Side-chain chemistry of a minibinder against a Francisella nuclear transport factor 2 family protein

An exposed β-sheet poses an awkward chemical problem, because its nonpolar side chains lie among charged ones, and a partner must cover the former without stranding the latter away from water. The site considered here, on a nuclear transport factor 2 family protein from Francisella, is of this kind: isoleucine, valine and phenylalanine share its strands with lysine, arginine and glutamate. The binder is a 70-residue helical miniprotein. All structures and outcomes are computed, not measured, and real binding may differ.

Target sequence: MLYFKYKYKYKYKNLFKMNVIEKYIQLFTQLKMDESLFLPDGQELCPADGSRTLVEYARGLPKESYQYIQRIKLKELICKNANVDGQIELHGIARFKLYWKVNKGQAKMTMVQVLHSKNGIIYYLNSFWDFEYFTKLCEIHPELKKIFQK

Starting binder: MSKEFDEAYEEVMEFFDKHKFDKNNGKVLRQLLKLIGKLVKLSKGVDFEDDDDDDDPELREIFKKVFKRN

Modelled complex:
């Protein structure tokens, strides 16, 4: 199957029929994570921290990040088989809306992730979001600045 | 899967790779979302449906206060 699109059926899909990217997304939107989905020394890219390993990303989400997040909604998922050096991989593009925990009002932003997987394991994840916009959210909601303080 | 979809998908991937270190610019994110919208339309035959949820009045007011509008 070369192409997967599961916009309205995603949350009702049986887990043992799901590909690894869909498994990741289900956990991520439930504010959970399973590091076994990732190649441990795989690459994660994000605007704030640059590059780190996927196991560092997976462990950091429940330990350090989810406490500041109210909700993560999947808005779009596009999966495609890709031929990489004669090997078939599963690649995906996911668009999310992140809702931050704030004292007053509401703070939300768009995030896009590109995920590459091979043999049922995610080996690359790249997060794209507007860091300048997020910085201005932190000016309005100072409690969010703690996300950058480790 | 259409040839047009494959070409649009590669355009999105090339854009992502080109700008993987330029992520802190709202113009880059907006361009990426336009490219993804094209890809969704090719796959579904409809416009980008999820933009309706992005129309939050409170967030829009934050944008007006924080980002000057041209």

In the starting model, the binder's first two helices lie across target Ile78, Ile93, Val112, Val114 and Phe128, while its third helix touches the target elsewhere. Each mutant is made from, and compared with, the incumbent, meaning the best design so far. All substitutions are in the binder.

The first mutant changes asparagine 25 to leucine and leucine 29 to alanine, and the modelled interaction gets much weaker. Loop residue Asn25 only grazes target Asp130, while Leu29, in the second helix, lightly meets target Thr110, Val112, Phe128 and Asp130. The mutant cannot be placed reliably on the target, so its contacts are unknown. Alanine may leave a gap, or leucine may suit the acidic neighbour poorly. The starting design remains the incumbent.

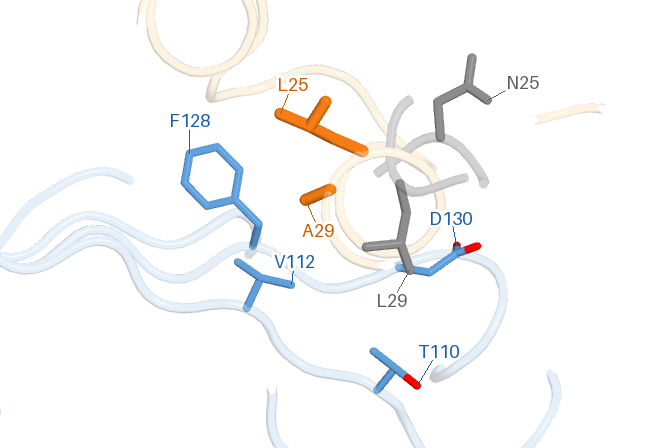
Leucine 29 to alanine and asparagine 25 to leucine near target Thr110, Val112, Phe128 and Asp130, with old side chains gray, new ones orange and target residues blue. Only one of the repeated predictions is pictured each time, with dashes for its possible hydrogen bonds; the discussion ignores those that don't recur across predictions.

With tyrosine 9 to tryptophan, in the first helix, predicted affinity rises. Tyrosine rests against target Ile78, Lys80 and Ile93; tryptophan keeps these and extends to Cys79, His91 and Gly92. The larger indole ring probably covers more of the sheet, including the room left by glycine's lack of a side chain. This mutant becomes the incumbent.

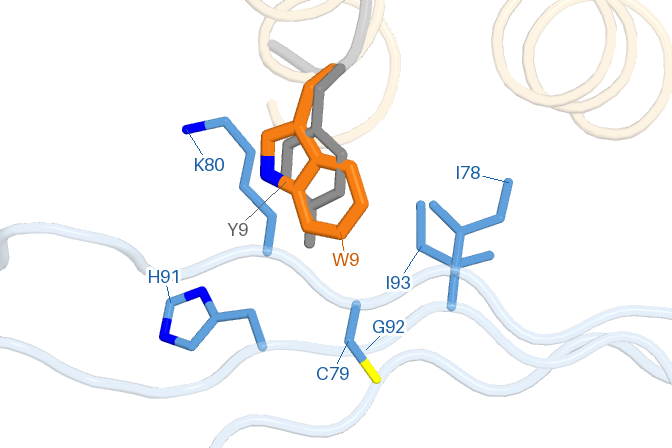
Tyrosine 9 to tryptophan, with target Ile78, Cys79, Lys80, His91, Gly92 and Ile93.

Aspartate 6 to serine, combined with phenylalanine 48 to tyrosine, leaves predicted affinity essentially unchanged. The first helix gives up its salt bridge to target Lys80, which serine only brushes. Loop position 48 goes from no stable contact to a faint one with target Lys5, and as the binder shifts, its Phe16 reaches target Ile93. The salt bridge seems dispensable, although these gains could mask its loss. Neither substitution is kept.

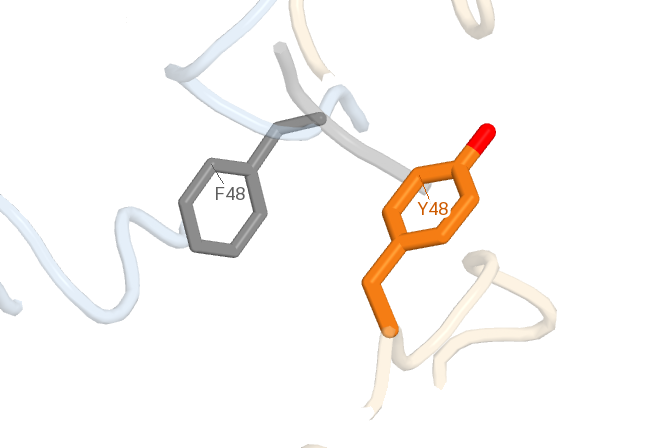
Phenylalanine 48 to tyrosine, with the old binder overlaid on the new pose and no target residue near enough to draw.

Leucine 29 to methionine together with aspartate 50 to asparagine is favored by the calculation. Where leucine made glancing contacts, methionine settles against target Thr110, Phe128 and Trp129, plausibly because its long, flexible chain can follow the aromatic surface. Loop position 50 has no lasting contact in either form, but the binder moves and its Asp53 forms a salt bridge with target Lys75. Credit cannot be divided between the substitutions, and both are carried forward.

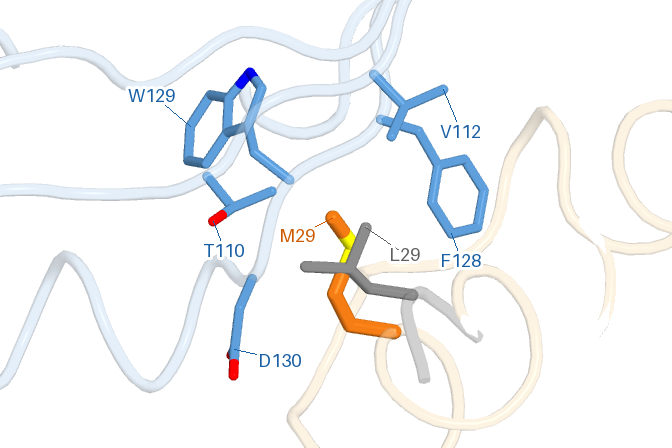
Leucine 29 to methionine, with target Thr110, Val112, Phe128, Trp129 and Asp130.

When tryptophan 9 to leucine is paired with histidine 19 to tyrosine, predicted affinity falls sharply. In the incumbent, Trp9 spans the target patch from Ile78 to Ile93, and His19, in the same helix, leans on target Phe128. No dependable arrangement emerges for the mutant, which is discarded. Losing the broad ring is a likely cause, though the tyrosine may also interfere.

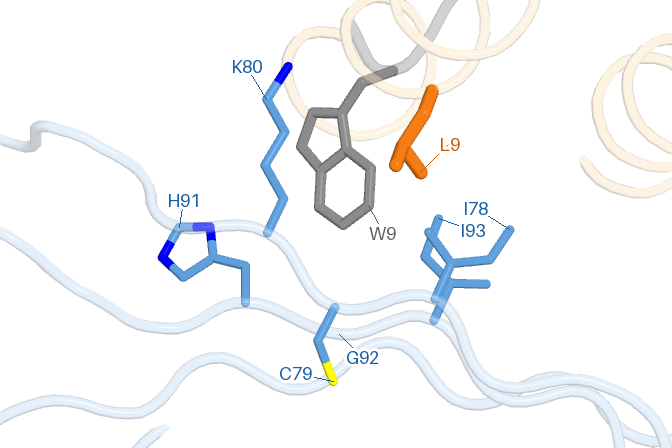
Tryptophan 9 to leucine, with target Ile78, Cys79, Lys80, His91, Gly92 and Ile93.

The modelled interaction gets stronger with leucine 32 to isoleucine, in the second helix. Both isomers touch target Val112 and Phe128, so the local contacts do not explain the gain. Branching nearer the backbone may reseat the helix: binder Phe16, Phe21 and Leu33 now meet target Ile93, Leu45 and Arg95, respectively, while binder Trp9, Val12 and His19 let go of target Gly92, Ile93 and Phe128. Ile32 joins the incumbent.

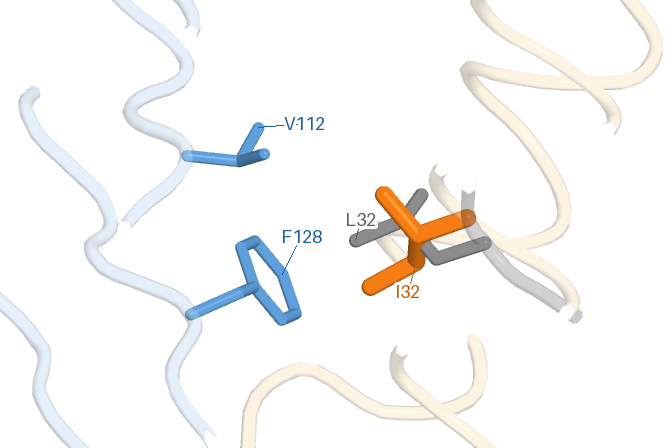
Leucine 32 to isoleucine, with target Val112 and Phe128.

Isoleucine 32 to histidine is strongly disfavored by the calculation. Histidine retains target Phe128 but loses Val112, and the shifted binder gains only some packing between its Asp6 and target Lys80. A flat, polar imidazole is presumably a poor match for this nonpolar surface, and isoleucine stays.

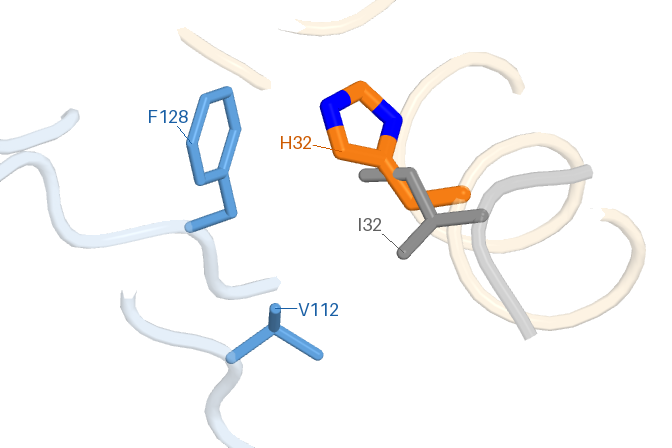
Isoleucine 32 to histidine, with target Val112 and Phe128.

Reverting both tryptophan 9 to tyrosine and isoleucine 32 to leucine makes the modelled interaction far weaker. Tyrosine holds target Lys80 and Ile93 but gives up Ile78, Cys79 and His91. Leucine keeps the partners that isoleucine had, while binder Leu33 leaves target Arg95 and binder Val12 regains target Ile93. The result agrees with the separate gains seen at these positions, and the incumbent stands.

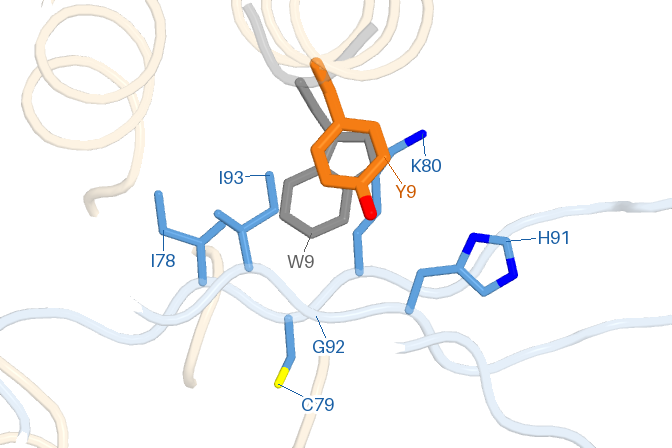
Tryptophan 9 to tyrosine, with target Ile78, Cys79, Lys80, His91, Gly92 and Ile93.

Phenylalanine 63 to leucine makes no appreciable difference to predicted affinity. This third-helix position touched target Tyr133 in the starting model, but now neither side chain has a persistent partner, which probably explains the indifference. Elsewhere, binder Ser43 and Val46 reach target Tyr3, and binder Asn24 leaves target Pro47. The substitution is not retained.

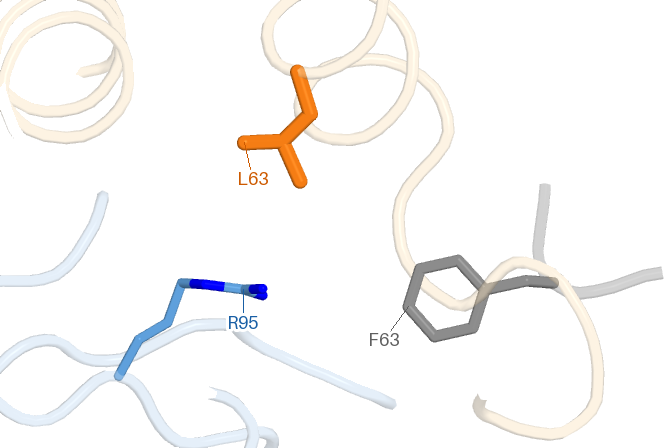
Phenylalanine 63 to leucine near target Arg95, with the old binder overlaid on the new pose.

The calculation is indifferent to phenylalanine 21 to methionine with phenylalanine 63 to isoleucine. In the loop after the first helix, methionine preserves the contact with target Leu45 and adds Gly50, while binder Asn24 again slips off target Pro47. Position 63 stays unengaged. Neither position appears to need an aromatic ring, and the incumbent is unchanged.

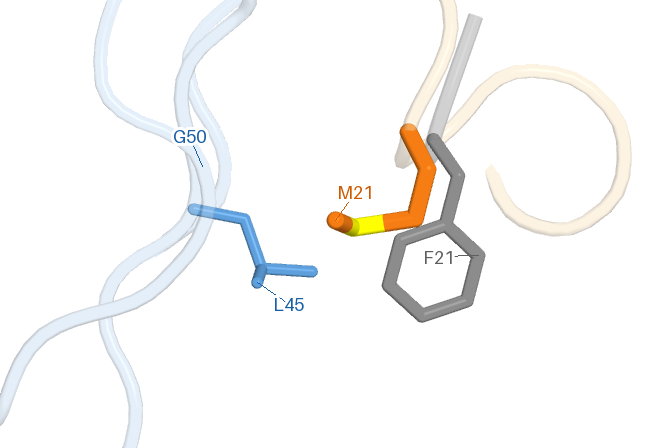
Phenylalanine 21 to methionine, with target Leu45 and Gly50.

For phenylalanine 21 to glycine with asparagine 24 to valine, predicted affinity rises. Glycine gives up the packing on target Leu45 and merely skims Leu45, Cys46 and Asn126. Valine loses asparagine's contact with target Pro47 but keeps the main-chain hydrogen bond to target Phe131. These losses do not account for the gain; perhaps glycine lets the loop adopt a less strained shape as the binder shifts. Both substitutions pass into the incumbent.

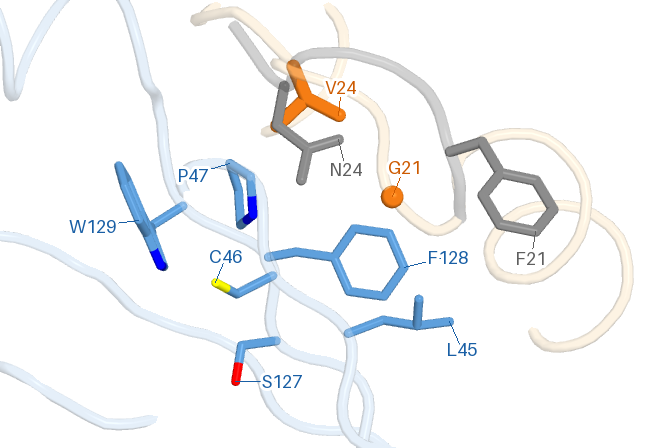
Asparagine 24 to valine and phenylalanine 21 to glycine, with target Leu45, Cys46, Pro47, Ser127, Phe128 and Trp129.

Asparagine 25 to tyrosine plus isoleucine 36 to arginine greatly weakens the modelled interaction. Position 25 lies against target Glu132 either way. In the second helix, however, Ile36 covers target Ile93 and Val112, whereas arginine turns toward target Glu76 and Arg95, forming a salt bridge with the former but approaching the like charge of the latter. Binder Phe16 also loses target Val112, and binder Leu33 loses target Arg95 and Thr110. The ion pair probably cannot repay the disrupted nonpolar packing, although tyrosine may share the blame. The pair is dropped.

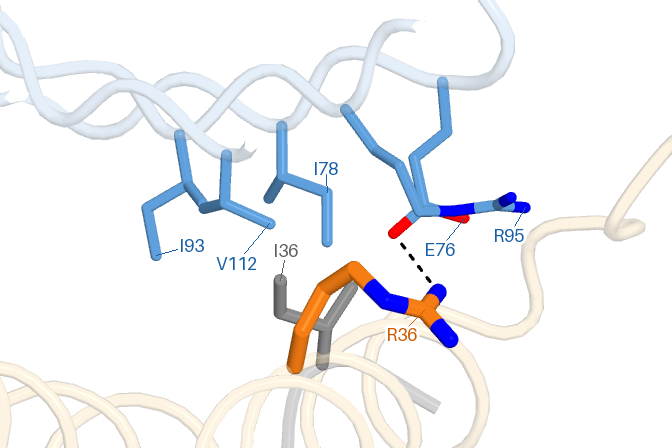
Isoleucine 36 to arginine, with target Glu76, Ile78, Ile93, Arg95 and Val112.

Predicted affinity holds steady with valine 40 to leucine, farther along the second helix. Leucine keeps target Glu76 and Ile78 and adds Lys5, while binder Phe5 picks up target Tyr3. This edge of the site seems to accept extra bulk without rewarding it, so valine remains.

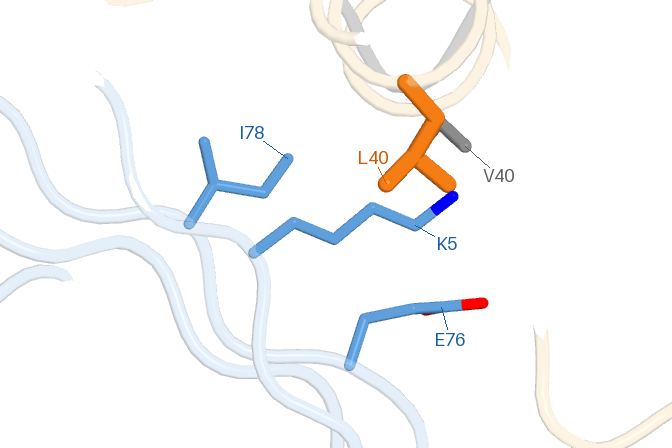
Valine 40 to leucine, with target Lys5, Glu76 and Ile78.

Aspartate 47 to alanine and aspartate 53 to tyrosine together leave the modelled interaction much as it was. Both sit in the acidic loop after the second helix, and neither engages the target consistently before or after. The earlier salt bridge from Asp53 is already absent in the incumbent, so there is probably little to lose. Neither substitution is adopted.

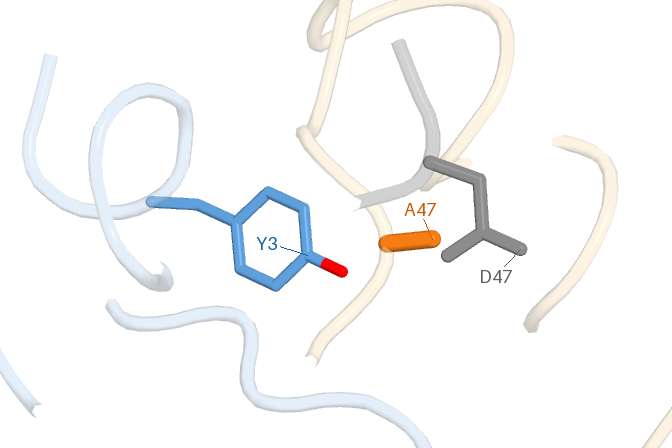
Aspartate 47 to alanine near target Tyr3, with the old binder overlaid on the new pose.

In the same loop, phenylalanine 48 to threonine is neither favored nor disfavored. A marginal contact with target Glu22 disappears, and binder Val40 slides off target Ile78. The ring evidently contributes little, and the incumbent is retained.

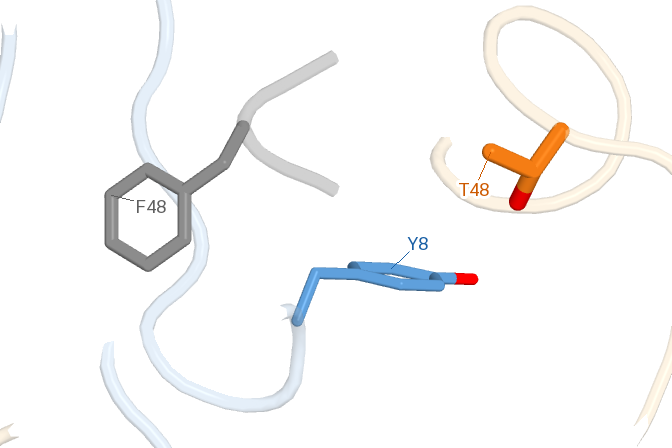
Phenylalanine 48 to threonine near target Tyr8, with the old binder overlaid on the new pose.

Tryptophan 9 to tyrosine, this time with aspartate 56 to glutamate, lowers predicted affinity. Tyrosine again keeps only target Lys80 and Ile93, and binder Phe5 and Val40 both lose target Ile78. Loop position 56, previously free, just reaches target Lys11, Tyr12 and Leu15. Given the earlier results at position 9, the smaller ring is the likelier cause, and the mutant is set aside.

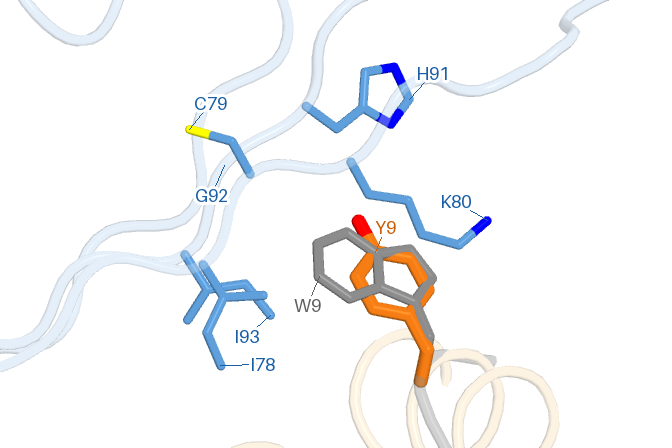
Tryptophan 9 to tyrosine, with target Ile78, Cys79, Lys80, His91, Gly92 and Ile93.

Combining phenylalanine 48 to threonine with glutamate 49 to valine has no clear effect on the modelled interaction. The slight touch on target Glu22 is lost, and neither new side chain finds a regular partner, consistent with a loop lying outside the working interface. Neither is kept.

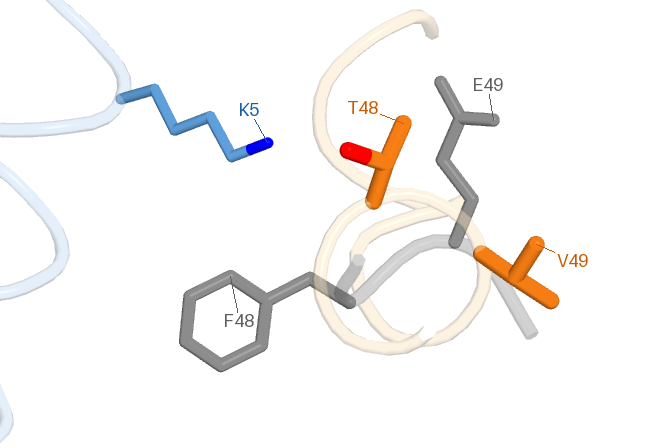
Phenylalanine 48 to threonine and glutamate 49 to valine near target Lys5, with the old binder overlaid on the new pose.

The best design overall therefore carries Trp9, Gly21, Val24, Met29, Ile32 and Asn50. The calculation favors it far above the starting binder and places its interface with confidence.

Final binder: MSKEFDEAWEEVMEFFDKHKGDKVNGKVMRQILKLIGKLVKLSKGVDFENDDDDDDPELREIFKKVFKRN

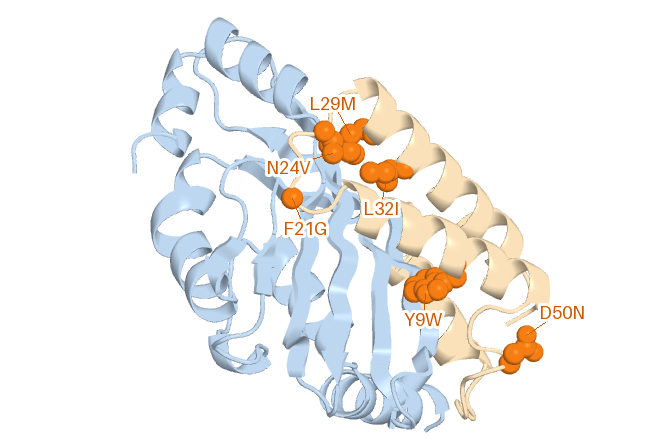
The final complex, with the target pale blue, the binder pale orange and side chains that differ from the start as orange spheres.

For this target, the predictions favor a continuous nonpolar face formed by the binder's first two helices. The clearest preferences are a broad aromatic at position 9, tryptophan over tyrosine, covering target Ile78, Lys80, His91 and Ile93, and isoleucine at position 32 against target Val112 and Phe128. Paired substitutions suggest a long, flexible side chain at 29 beside target Phe128 and Trp129, an aliphatic one at 36 over target Ile93 and Val112, and glycine 21 with valine 24 in the connecting loop. Binder Met13, Phe16, Leu33 and Leu39, though never varied, extend the face, and main-chain hydrogen bonds from binder Val24 and Gly26 reach target Phe131 and Asp130. Substitutions confined to the acidic loop or the third helix bring no predicted benefit. The calculation argues against a polar ring at position 32 and, less directly, against shrinking positions 9 or 29 or trading the nonpolar packing at 36 for a salt bridge beside target Arg95.